Side-chain replacements in a minibinder for the PpiC domain of PrsA

Our target is the PpiC domain of the foldase protein PrsA from Caldanaerobacter subterraneus subsp. tengcongensis.

Here is its sequence: FEVMRARHILVADEKTAEDIYQRLMKGEDFAALAKEYSIDTATKDNGGDLGEFPHGVMVPEFEEAAFSLKLGEISKPVKTQYGYHIIKSEG

And here is the starting minibinder: QSNQMIGGQFPPGASLQQQLRMVKRNIRQIKRIIRRVIRAIRRARGRDPREYRRLLRVLRLYIRILLQRIRQKRRVKRRIANQ

Every structure and outcome we discuss is a model's prediction, not an experimental result.

We begin with P12H/R36Y, one replacement in the binder's N-terminal loop and one in its first helix. By the model, this design is far less likely to bind. P12 rests on target Y82, and R36 on target F1. Afterward the binder cannot be placed reliably, so we have no new contacts to read. Disturbing either aromatic contact could be responsible. The starting design remains our parent sequence, the best so far.

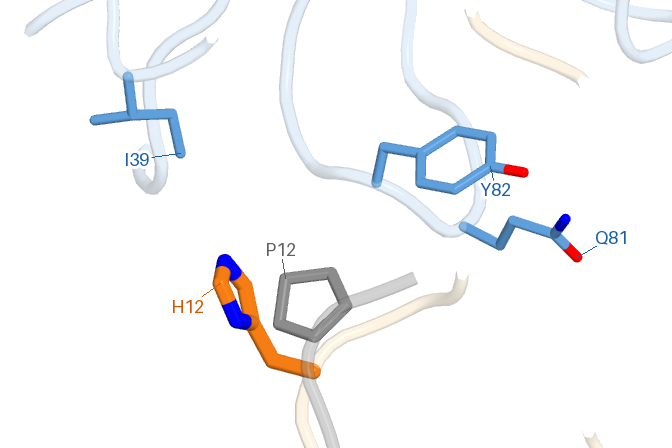
P12H beside target I39, Q81 and Y82, with the old side chain in gray, the new in orange and target residues in blue. These views use one predicted model apiece and draw its polar contacts as dashes; a bond that most other predictions lack is treated as absent in the text.

The next step is Q4Y, in the loop, and the model finds it more likely to bind. The glutamine only grazes target M58, whereas the tyrosine makes a backbone hydrogen bond to target Y82. Meanwhile, binder I6 loses its backbone bond to that residue, and binder Q9 its bond to target D40. This exchange does not clearly explain the gain. Q4Y joins the parent sequence.

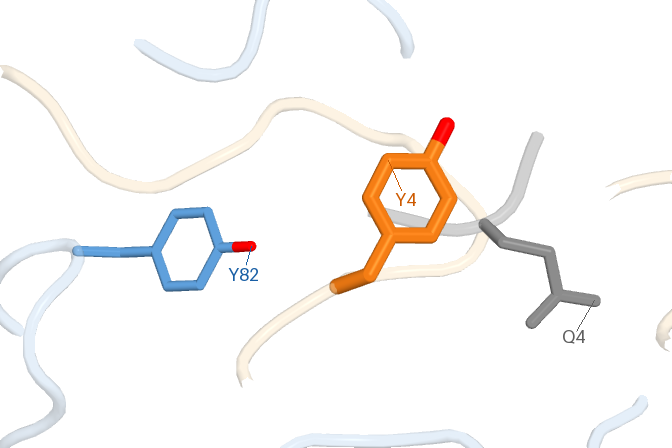
Q4Y with target Y82, the old binder overlaid on the new pose.

Now take N3Q/I65F, in the loop and the second helix. Predicted binding becomes slightly more likely. Binder position 3 merely trades a faint touch on target Y82 for one on A42. At position 65, isoleucine lies against target P54 and V57, and phenylalanine keeps both while also reaching F53. A larger, aromatic side chain plausibly covers this hydrophobic patch better, though the paired change cannot establish that. We carry both forward.

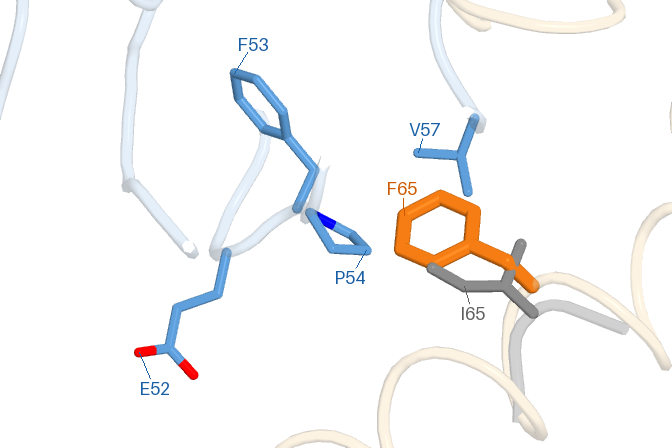
I65F with target E52, F53, P54 and V57.

With Q9M/L61I, the modelled chance of binding stays about the same. Methionine keeps the loop's backbone bond to target Y82 and adds packing on D40. In the second helix, leucine touches target V3, E52, F53 and P54, while isoleucine, branched nearer the backbone, reaches only V3 and P54. Binder Y62 also loses target V57. Gains in the loop may offset losses in the helix. Neither replacement is kept.

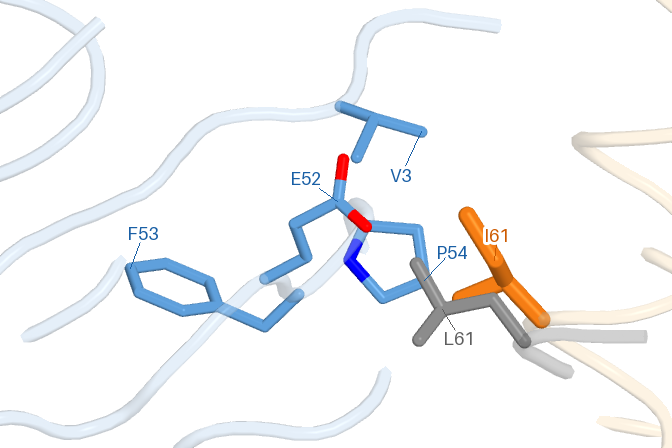
L61I with target V3, E52, F53 and P54.

S2E puts a negative charge near the binder's N-terminus, and the model rates it about as likely to bind. A glancing contact with target A42 becomes one with P60, so the charge finds no evident partner. Neighboring binder residues gain hydrogen bonds, while binder I6 loses target H8 and H85. The parent sequence stands.

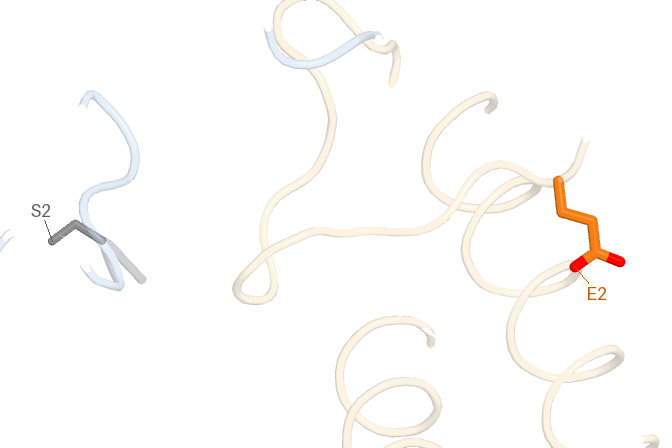
S2E, the old binder overlaid on the new pose, with no target residue near enough to draw.

Our next step, Y4S/M22N, comes out slightly more likely to bind in the model. Despite its earlier backbone bond, Y4 has no stable target contact in this comparison, and neither does serine. In the first helix, methionine and asparagine both just brush target Q81. Elsewhere, binder V58 gains contact with target F1, but the replaced residues offer no clear explanation. Both enter the parent sequence.

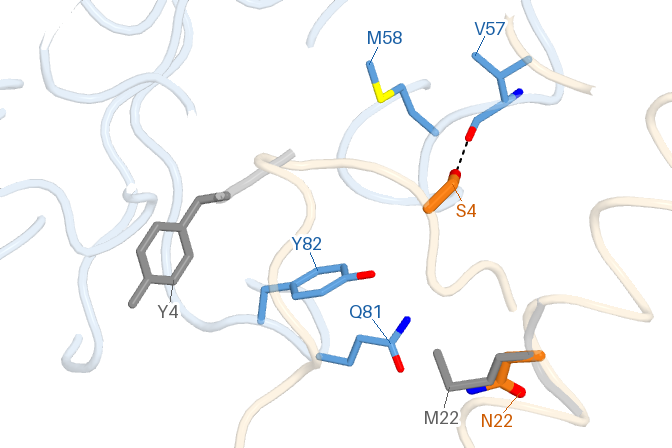
Y4S/M22N with target V57, M58, Q81 and Y82, the old binder overlaid on the new pose.

G7T gives a loop glycine a side chain. The predicted likelihood of binding hardly moves. Glycine has no consistent partner, while threonine settles against target L10 and Y82. Perhaps the added packing is balanced by losing backbone shapes that glycine allows. We keep the glycine.

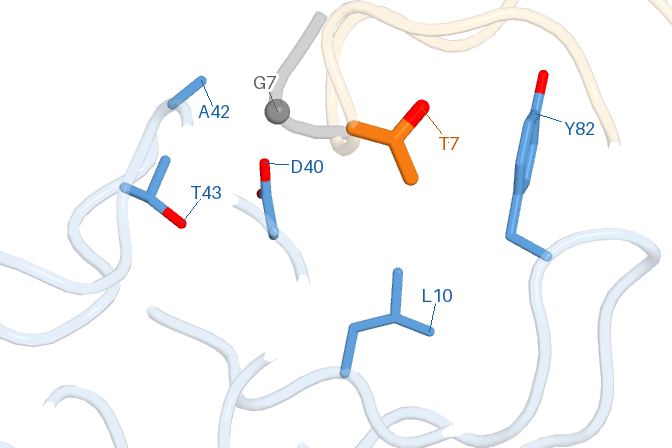
G7T with target L10, D40, A42, T43 and Y82.

Consider I30V/F65L, which shrinks one hydrophobic side chain in each helix. The model judges it far less likely to bind. I30 touches target V57, and the shorter valine loses that contact. Leucine at 65 retains target V57 but gives up F53 and P54. The binder shifts, with its L61 leaving target F53 and P54 and its Y62 leaving target V57. These side chains seem to support one another as a cluster, although we cannot divide the loss between the replacements. Both are dropped.

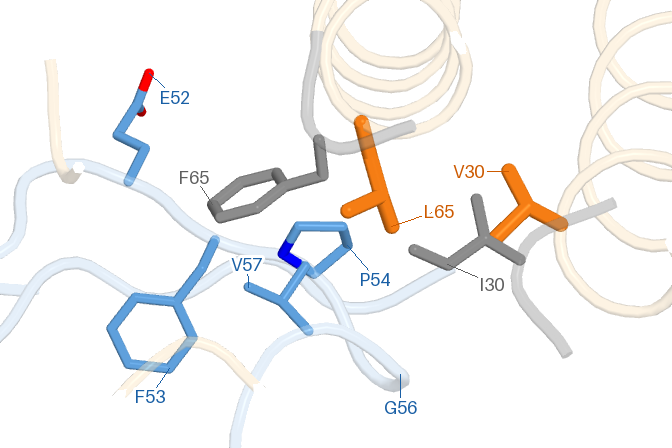
I30V/F65L with target E52, F53, P54, G56 and V57.

Back in the loop, I6T makes binding slightly more likely, by the model. Isoleucine nestles among target H8, M58, F62, Y82 and H85, whereas the smaller, more polar threonine touches just L50. The contacts do not explain the improvement, which reminds us that more packing need not mean a better prediction. The parent sequence takes T6.

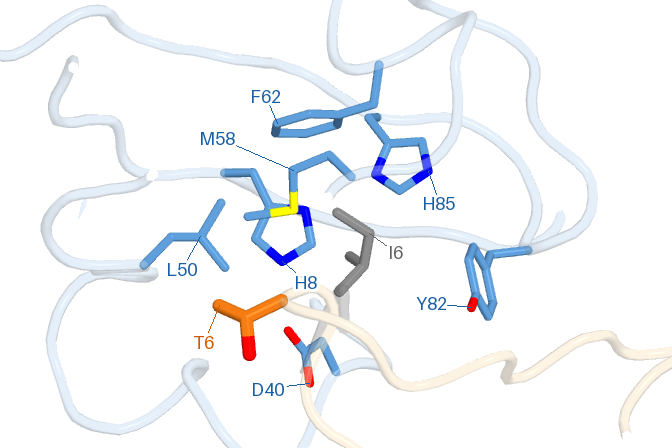
I6T with target H8, D40, L50, M58, F62, Y82 and H85.

Then comes F65Q, in the second helix, and the design is predicted to be far less likely to bind. Where phenylalanine spans target F53, P54 and V57, glutamine holds only V57. The pose changes, and the first helix loses contacts with target Q81 and G56. This single replacement isolates position 65, and suggests that a flexible polar amide is a poor substitute for a ring on this nonpolar surface. F65 stays.

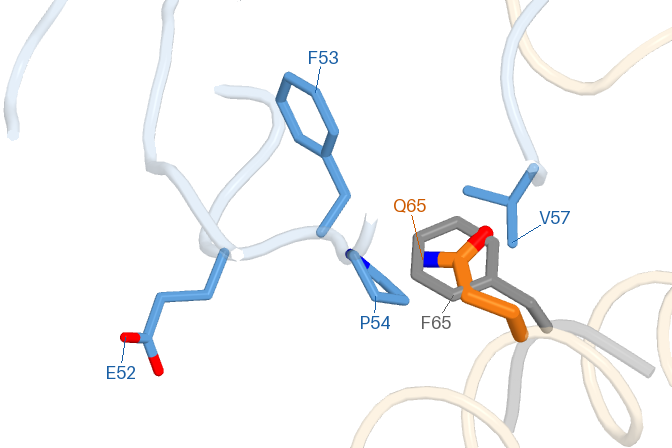
F65Q with target E52, F53, P54 and V57.

What about Q9M on its own? The model sees essentially no change in the chance of binding. In the current parent sequence this loop glutamine has no lasting contact, while methionine leans on target I39 and D40. The binder repositions and its N-terminus picks up contacts, again without a net benefit. We leave Q9 in place.

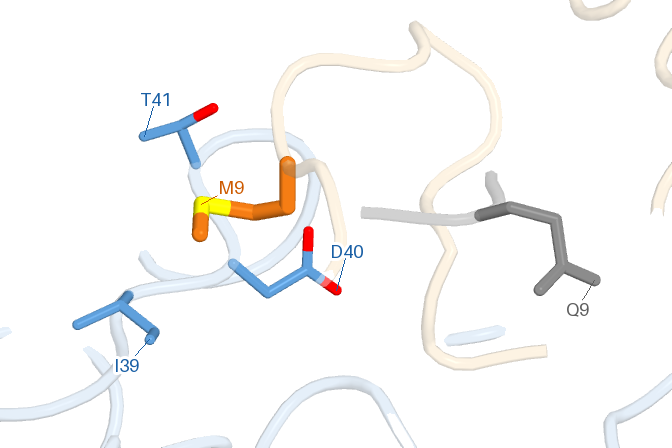
Q9M with target I39, D40 and T41, the old binder overlaid on the new pose.

M5H/T6V changes two loop neighbors, and is about as likely to bind, by the model. M5 sits against target H8, F62 and Y82, with a backbone bond to D40, whereas histidine touches only A42. Binder position 6 moves from target L50 to M58. As the pose adjusts, binder S4 gains hydrogen bonds to target D40 and T41, so the loop may compensate by rearranging. The parent sequence is unchanged.

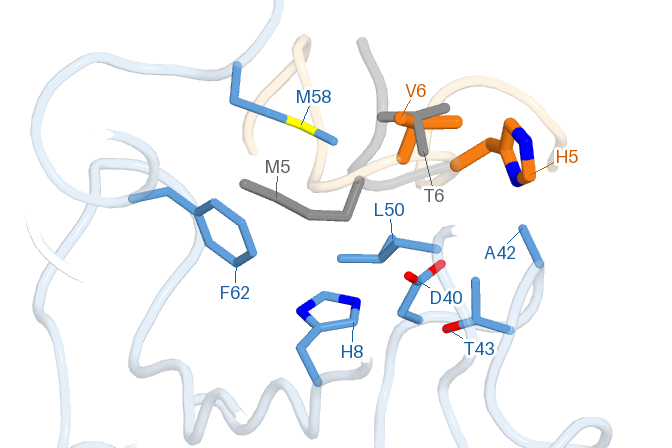
M5H/T6V with target H8, D40, A42, T43, L50, M58 and F62.

For S2D/T6I, predicted binding is neither appreciably more nor less likely. Serine and aspartate alike lack a steady partner. The restored isoleucine keeps target L50 and adds M58, F62 and H85. Once more, broader packing from binder position 6 brings no evident advantage, though here it comes with a second replacement. We adopt neither.

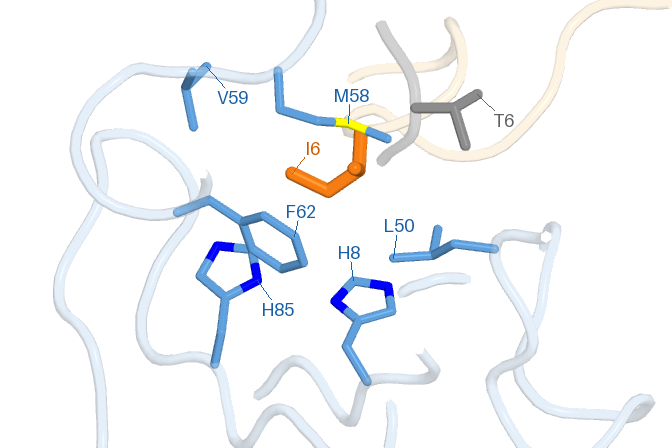
T6I with target H8, L50, M58, V59, F62 and H85.

Now we try S2E/F65V, which the model finds less likely to bind. Unlike the serine, glutamate engages the target, hydrogen bonding to T41 and touching A42. Valine keeps target P54 and V57 but falls short of F53. The binder moves, and its first helix again loses target Q81 and G56. Since S2E alone makes little difference in an earlier parent sequence, F65V is the likelier cause. Both are set aside.

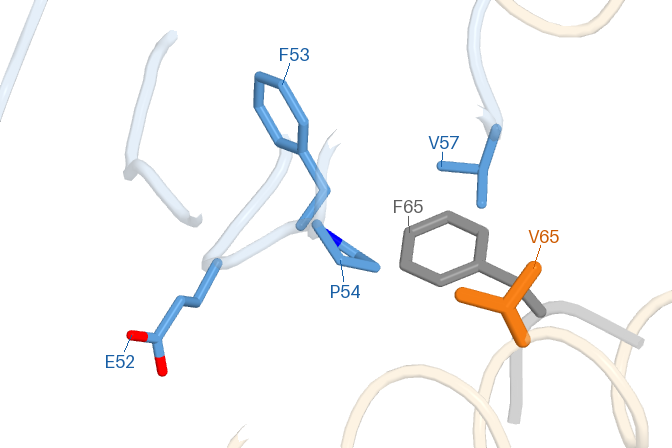
F65V with target E52, F53, P54 and V57.

The best design overall therefore carries N3Q/Q4S/I6T/M22N/I65F. By the model, it is far more likely to bind than the starting design, and its interface is predicted with confidence.

Here is its sequence: QSQSMTGGQFPPGASLQQQLRNVKRNIRQIKRIIRRVIRAIRRARGRDPREYRRLLRVLRLYIRFLLQRIRQKRRVKRRIANQ

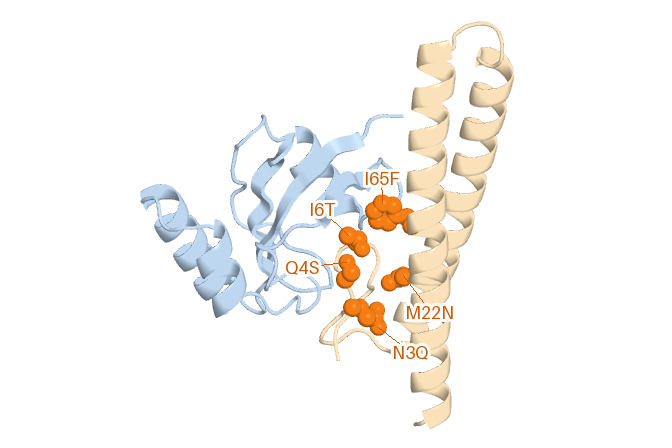
The whole final complex, with the target in pale blue, the binder in pale orange and side chains that differ from the start as orange spheres.

So what does this target want? Above all, the predictions favor hydrophobic cover for its F53, P54 and V57. Binder I30, L61, Y62 and F65 provide it, and of the side chains tried at 65, only phenylalanine spans that whole patch. Target F1 is surrounded by mostly nonpolar residues from both helices: binder I33, R36, V37, A40, L55 and V58. Around these patches, binder N26, Y62 and R69 hydrogen bond to the target backbone from H55 to V57, and binder N22 to target Q81, though none of these bonds is tested separately.

The binder's loop contributes M5 against target H8, F62 and Y82, and places its F10 and P12 on that same tyrosine. Its first nine positions appear tolerant, with a slight preference for threonine at 6, and extra contacts there seldom help. The predictions favor keeping binder P12 and R36, whose joint replacement is very costly. They argue against a polar side chain at binder position 65, and against trimming the hydrophobic side chains at 30 and 65 together.